A nanobody against a bacterial lasso peptide biosynthesis B2 protein

The starting design was a nanobody that sat with all three of its CDR loops against the target, a bacterial lasso peptide biosynthesis B2 protein. Every structure and every effect on binding described here came from computation, with nothing measured in a laboratory.

The target sequence: MSTLPGQPHSRLRRIRNFLGRPWADKWLFVQAYLLLGVTRLAINTMPFPRLARYFGSRMVETPEDAPVEHLRQARRVAWAIRRASPYTPWNSNCFPQALTAKILLRRRRIPSTLYLGSAIKKDEQILESHAWLRCGSLYVTGGNGRQHFAVLAAFGDDVSDSRTGM

The starting nanobody, numbered sequentially along its chain: QVQLQESGGGLVQAGGSLRLSCAASGSDYPILVMTWYRQAPGKQREWVATMIAGRPIEYASSVEGRFTLSRDNAKNTVYLQMNSLKPEDTAVYYCNLHLFFFSYWGQGTQVTVSS

Structure prediction before any mutation:
Amino acid sequence: MSTLPGQPHSRLRRIRNFLGRPWADKWLFVQAYLLLGVTRLAINTMPFPRLARYFGSRMVETPEDAPVEHLRQARRVAWAIRRASPYTPWNSNCFPQALTAKILLRRRRIPSTLYLGSAIKKDEQILESHAWLRCGSLYVTGGNGRQHFAVLAAFGDDVSDSRTGM
Amino acid sequence: QVQLQESGGGLVQAGGSLRLSCAASGSDYPILVMTWYRQAPGKQREWVATMIAGRPIEYASSVEGRFTLSRDNAKNTVYLQMNSLKPEDTAVYYCNLHLFFFSYWGQGTQVTVSS
């Protein structure tokens, strides 16, 4: 039984698959990579109330039904963030990932909802927080494991303004 | 600026009661996650209780049944009712507000339980 993670053949296959993607996807990867850094910097340097002004309308949730084109773009954004986040030299955990996804979707005028939640790790008596982002029925970032967290806030985009560039 | 003010500490005889308060200001957000810690001189900070909105309140085993955590959203204040106090409960009590990935601390309030 061969060891698969981190093997040269696995890395070569990932590189080959990346190189075969359209130029637009490669550019999206670069944007995600850089935005993970920008959002990490903002998280580290801004107090929560100021940062939260950029999340969207508080306690607003976007519809679960979304146009097929929005879901297609959201899947591209999810791919780019998933592919970029392990390779950044800064901490690209769930929070910068969710903010990066919101920025990229907002640039495409695609509505999304940012969720923030918390849970306690009883065996360590430690509070954990989680952030995840949903577009339509798709969880673009942070969807795995979200059920363990109490949902404490939601920040959605207003879909009624999408016709005029917002 | 988010600010926390603890109050309600003092000197009490063993078996007595105190109610600690932690009032939050400078935020439009209700208190959704709040933790109480305590620190006795020369000891490490000890977790006491955590409230997460929508979940049962969690207490340290050393205080369960004696301490009760409650919230008044209208006053943006969390209370820690401490009953059946023991000399071992003597410490500075700190409240800690969590705005998800951000953490804010109060200055602490002294609780002293005499035998």

In CDR1, Tyr29 rested on the target's Phe48, Arg58 and Phe155. CDR2 lay along the target's strands, near Ile120, Leu127 and Leu152. CDR3 presented Leu99, Phe100, Phe101 and Phe102 to a largely hydrophobic surface that included the target's Phe48 and Phe95. Each variant was compared with the parent sequence, meaning the best design up to that point.

The binder bearing serine in place of Tyr29 and glutamate in place of Arg55 was predicted to engage the target less tightly than the parent sequence did. Ser29 only grazed the target's Phe48 and Arg58 and no longer reached Phe155. In CDR2, Glu55 stayed against the target's Ala150 but lacked arginine's hydrogen bond to the His148 backbone. Either loss could have mattered, and neither edit was kept.

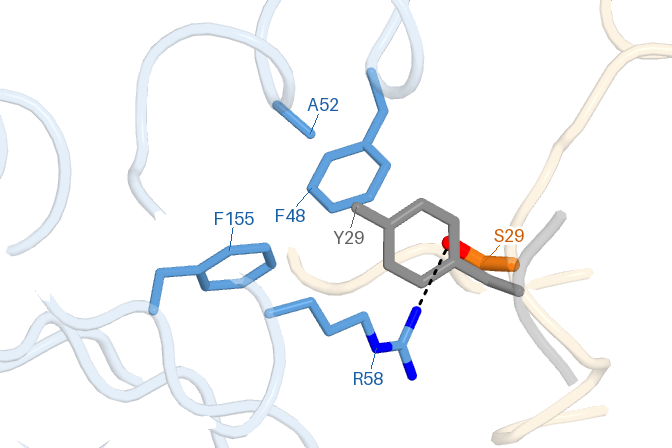
Serine in place of Tyr29, with the old side chain gray, the new one orange, and the target's Phe48, Arg58 and Phe155 blue. Dashes in these pictures mark polar contacts in a single prediction; only those that persist from model to model count as bonds in the text.

For the variant with phenylalanine in place of Tyr29, the modelled interface bound better. The ring kept its contacts with the target's Phe48, Arg58 and Phe155 and added Ala153. This mostly nonpolar patch may have suited a ring without a hydroxyl. Phe29 entered the parent sequence.

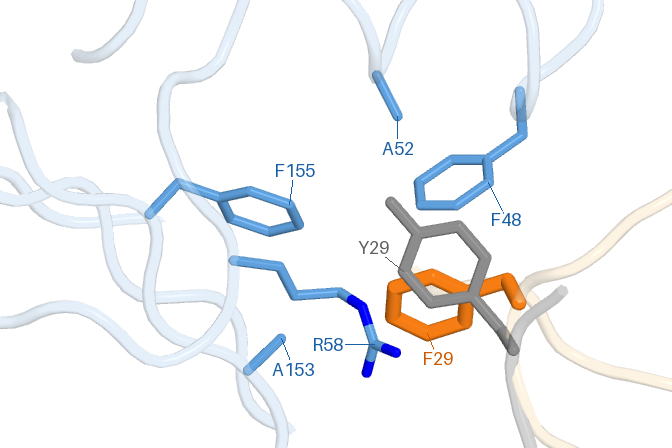
Phenylalanine in place of Tyr29, beside the target's Phe48, Arg58, Ala153 and Phe155.

Aspartate in place of Phe101 likely favored complex formation, according to the prediction. The old ring had lain against the target's Cys94, Phe95 and Ser129 through Ala131. Aspartate instead formed a salt bridge with the target's Arg40 and touched Ile43. The binder's Phe100 meanwhile left Phe48 and settled against Phe95, Ser129 and His130, so the loop seemed to gain a charge pair while a neighbor covered the vacated surface. Asp101 was carried forward.

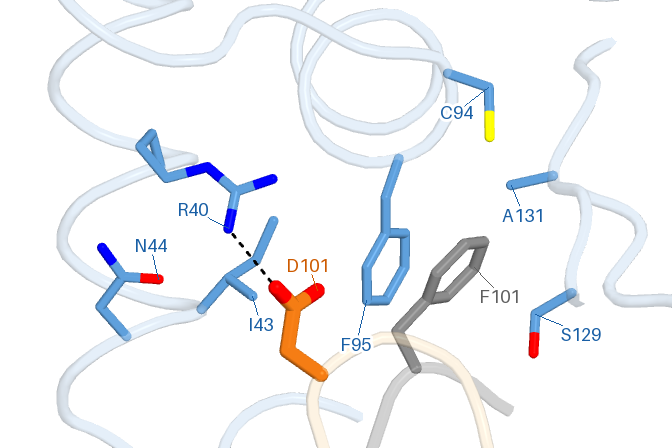
Aspartate in place of Phe101, with the target's Arg40, Ile43, Phe95 and Ser129.

Isoleucine in place of Ala53, in CDR2, was expected to leave the binder about as able to bind as before. Alanine had only brushed the target's Ala150 and Leu152, whereas isoleucine packed against Leu152, as Leu99 now did too. The added contact brought no clear benefit, and the parent sequence stood.

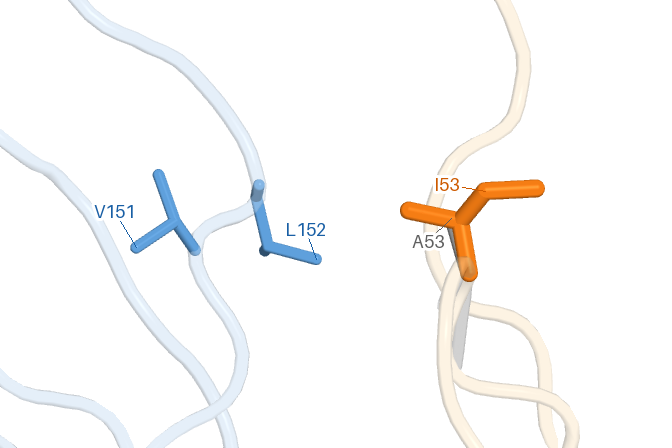
Isoleucine in place of Ala53, near the target's Val151 and Leu152.

The variant with histidine in place of Leu99 showed much poorer predicted binding. Histidine still met the target's Phe48, as leucine had, though the binder's Arg55 lost its hydrogen bond to His148. The contacts hardly explained so large a drop, but a polar ring may have been a poor match for this greasy spot. Leu99 stayed.

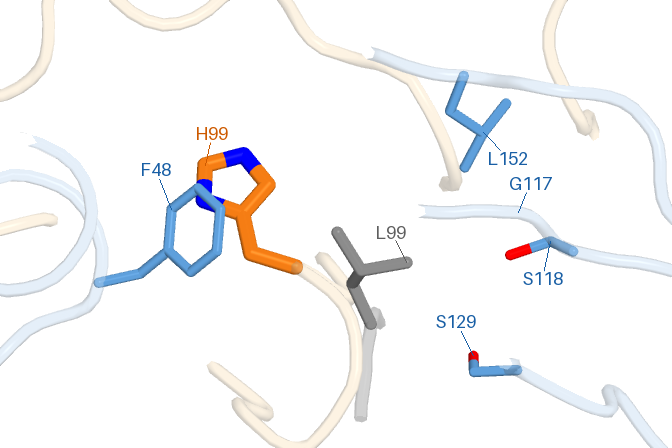
Histidine in place of Leu99, among the target's Phe48, Ser129 and Leu152.

The binder bearing tyrosine in place of Phe100 was computed to engage the target far less tightly than the parent sequence did. Tyrosine kept the backbone hydrogen bond to the target's Ser129 and the contacts with Phe95 and His130, but lost Leu116 and Ala131. The site apparently had little room for a hydroxyl, and the edit was dropped.

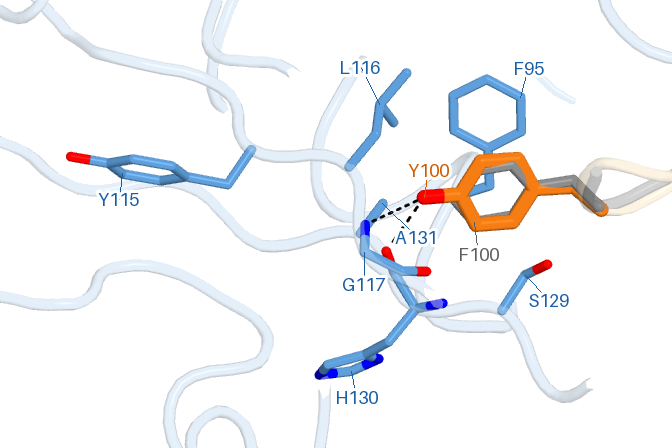
Tyrosine in place of Phe100, with the target's Phe95, Leu116, Ser129 and Ala131.

With leucine in place of Phe102, the predicted interface bound much worse. Phenylalanine had spanned the target's Ile43, Pro47, Phe48 and Leu51, while leucine reached only Phe48. The binder's Phe29 and Asp101 also lost packing. Hydrophobicity alone seemed insufficient without the breadth of the ring, and Phe102 remained.

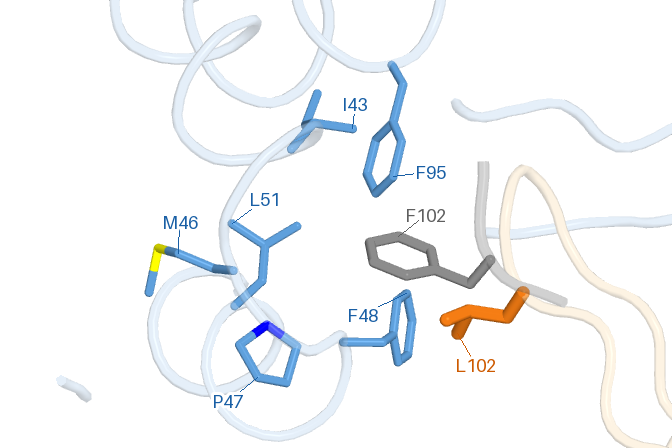
Leucine in place of Phe102, facing the target's Ile43, Pro47, Phe48 and Leu51.

Threonine in place of Leu99, together with isoleucine in place of Phe100, strongly disfavored complex formation in the prediction. No reliable binding arrangement emerged, so the new contacts could not be read. The edits had replaced both the leucine on the target's Phe48 and the ring between Phe95 and Leu116, and their effects could not be separated. Both were discarded.

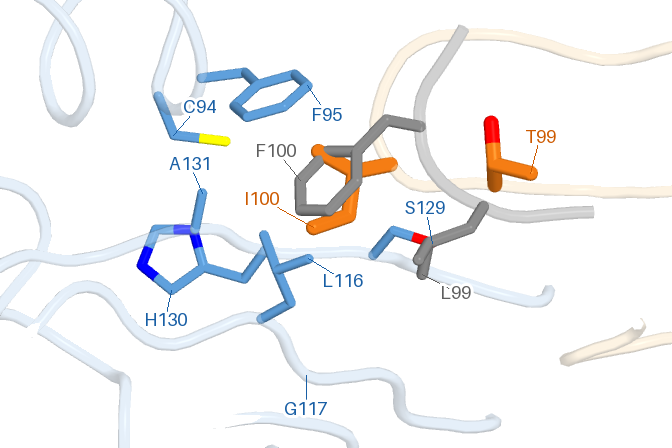
Isoleucine in place of Phe100 and threonine in place of Leu99, with the target's Phe95, Leu116 and Ser129.

The variant with isoleucine in place of Ala53 and tyrosine in place of Glu58 was predicted to leave the binder better able to bind. Ile53 and Leu99 again packed against the target's Leu152, and Tyr58 lay on Ile120, as glutamate had. Since Ile53 alone had made little difference, the gain presumably came from the edit at 58 or from the pairing. Both joined the parent sequence.

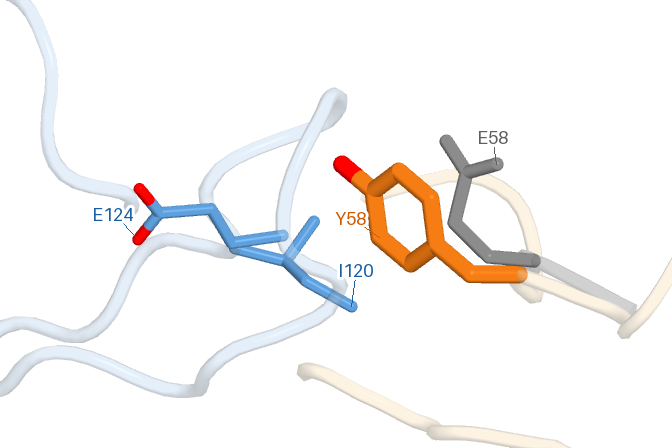
Tyrosine in place of Glu58, near the target's Ile120 and Glu124.

The variant with histidine in place of Tyr58 and arginine in place of Leu99 showed far poorer computed binding. The complex could not be placed with confidence. Tyrosine had covered the target's Ile120, and leucine had touched Phe48 and Leu152. A charge between those latter hydrophobic residues was a plausible cause, though the pairing left that unproven. Neither edit was retained.

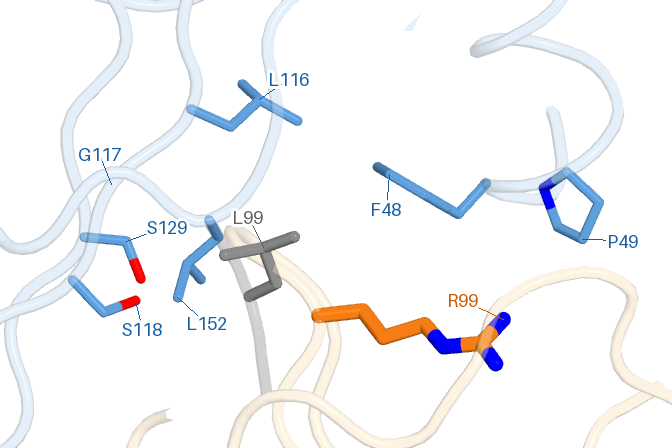
Arginine in place of Leu99, with the target's Phe48 and Leu152.

The binder bearing methionine in place of Phe29 was predicted to engage the target about as tightly as the parent sequence did. Methionine reached the same target residues, Phe48, Arg58 and Phe155, which suggested that nonpolar bulk mattered more here than aromaticity. Phe29 was kept.

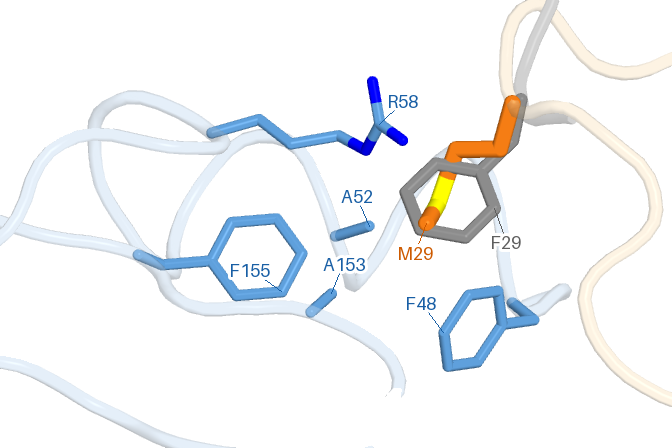
Methionine in place of Phe29, beside the target's Phe48, Arg58 and Phe155.

For the variant with phenylalanine in place of Tyr104, in CDR3, the modelled interface bound much the same. Tyrosine's hydrogen bond to the backbone of the target's Phe48 disappeared, and some nearby packing loosened. The binder's Gln1 picked up a hydrogen bond to that same backbone, perhaps compensating. The parent sequence kept Tyr104.

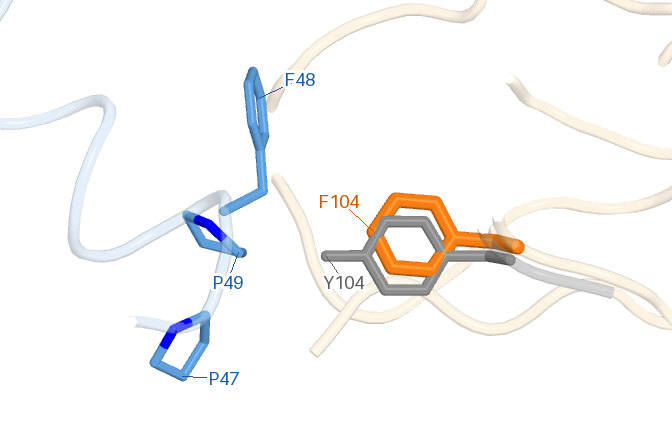
Phenylalanine in place of Tyr104, by the target's Pro47, Phe48 and Pro49.

Asparagine in place of Leu99, combined with histidine in place of Tyr104, was predicted to strongly disfavor complex formation. No dependable pose was found. Both original residues had contacted the target's Phe48, leucine by packing and tyrosine by a hydrogen bond. The earlier results cast more suspicion on position 99, without isolating it, and both edits were set aside.

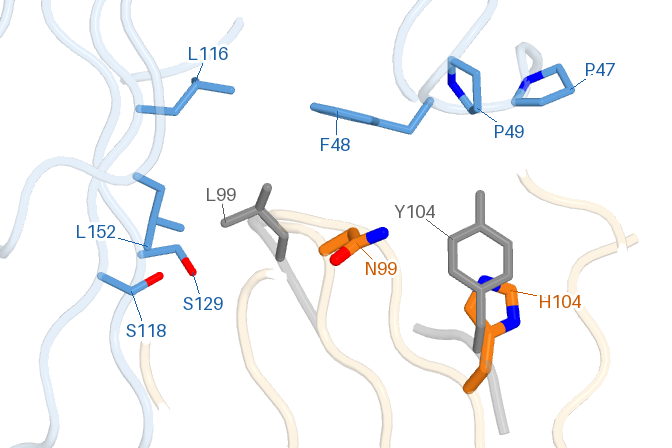
Asparagine in place of Leu99 and histidine in place of Tyr104, with the target's Phe48, Pro49 and Leu152.

Lysine in place of Tyr58 was expected to leave the binder roughly as able to bind as before. Lysine also lay against the target's Ile120, probably through its hydrocarbon stem. A ring therefore seemed unnecessary, and shedding glutamate's negative charge may have been what helped earlier. Tyr58 stayed.

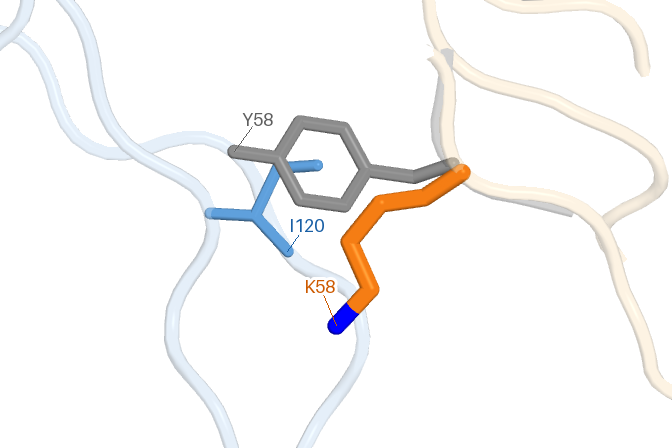
Lysine in place of Tyr58, next to the target's Ile120.

The variant with tyrosine in place of Phe29 and glycine in place of Asp101 showed much poorer predicted binding. Tyr29 kept the target's Arg58 but traded Phe48 and Phe155 for Ala52. Gly101 made no stable contact, giving up the Arg40 salt bridge and Ile43, and the binder's Leu99 also came away from Phe48. Either edit could have contributed, and neither was kept.

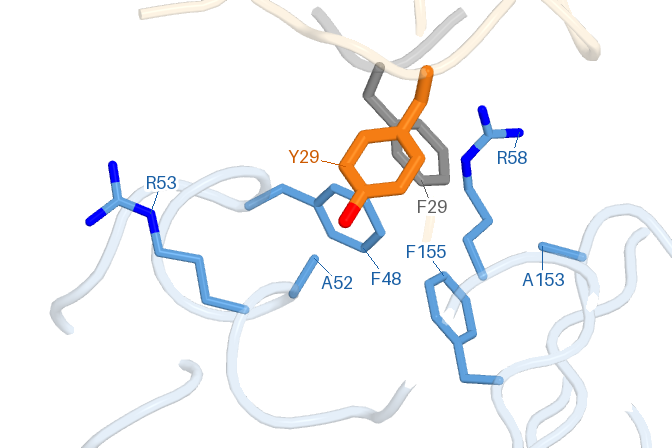
Tyrosine in place of Phe29, with the target's Phe48, Ala52, Arg58 and Phe155.

The best design overall thus carried Phe29, Ile53, Tyr58 and Asp101. Its interface was modelled with confidence, and its predicted binding was far better than that of the starting design.

Its sequence: QVQLQESGGGLVQAGGSLRLSCAASGSDFPILVMTWYRQAPGKQREWVATMIIGRPIYYASSVEGRFTLSRDNAKNTVYLQMNSLKPEDTAVYYCNLHLFDFSYWGQGTQVTVSS

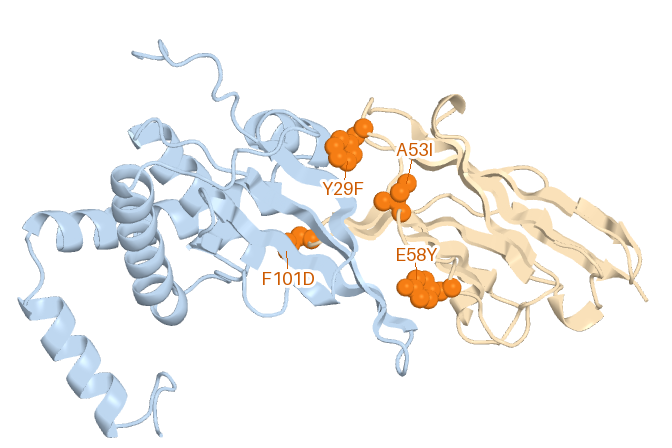
The whole final complex, with the target pale blue, the binder pale orange, and side chains that differ from the start as orange spheres.

Taken together, the predictions favored an interface carried by CDR3: leucine at 99 against the target's Phe48 and Leu152, phenylalanine at 100 between Phe95 and Leu116, aspartate at 101 paired with Arg40, and phenylalanine at 102 across Ile43, Pro47, Phe48 and Leu51. They also favored a large nonpolar side chain at binder position 29, either phenylalanine or methionine. With isoleucine at 53, tyrosine or lysine served at 58, and position 104 accepted either tyrosine or phenylalanine. They argued against a hydroxyl on the ring at 100, leucine at 102, and polar or charged residues at 99, although only histidine was tried there alone.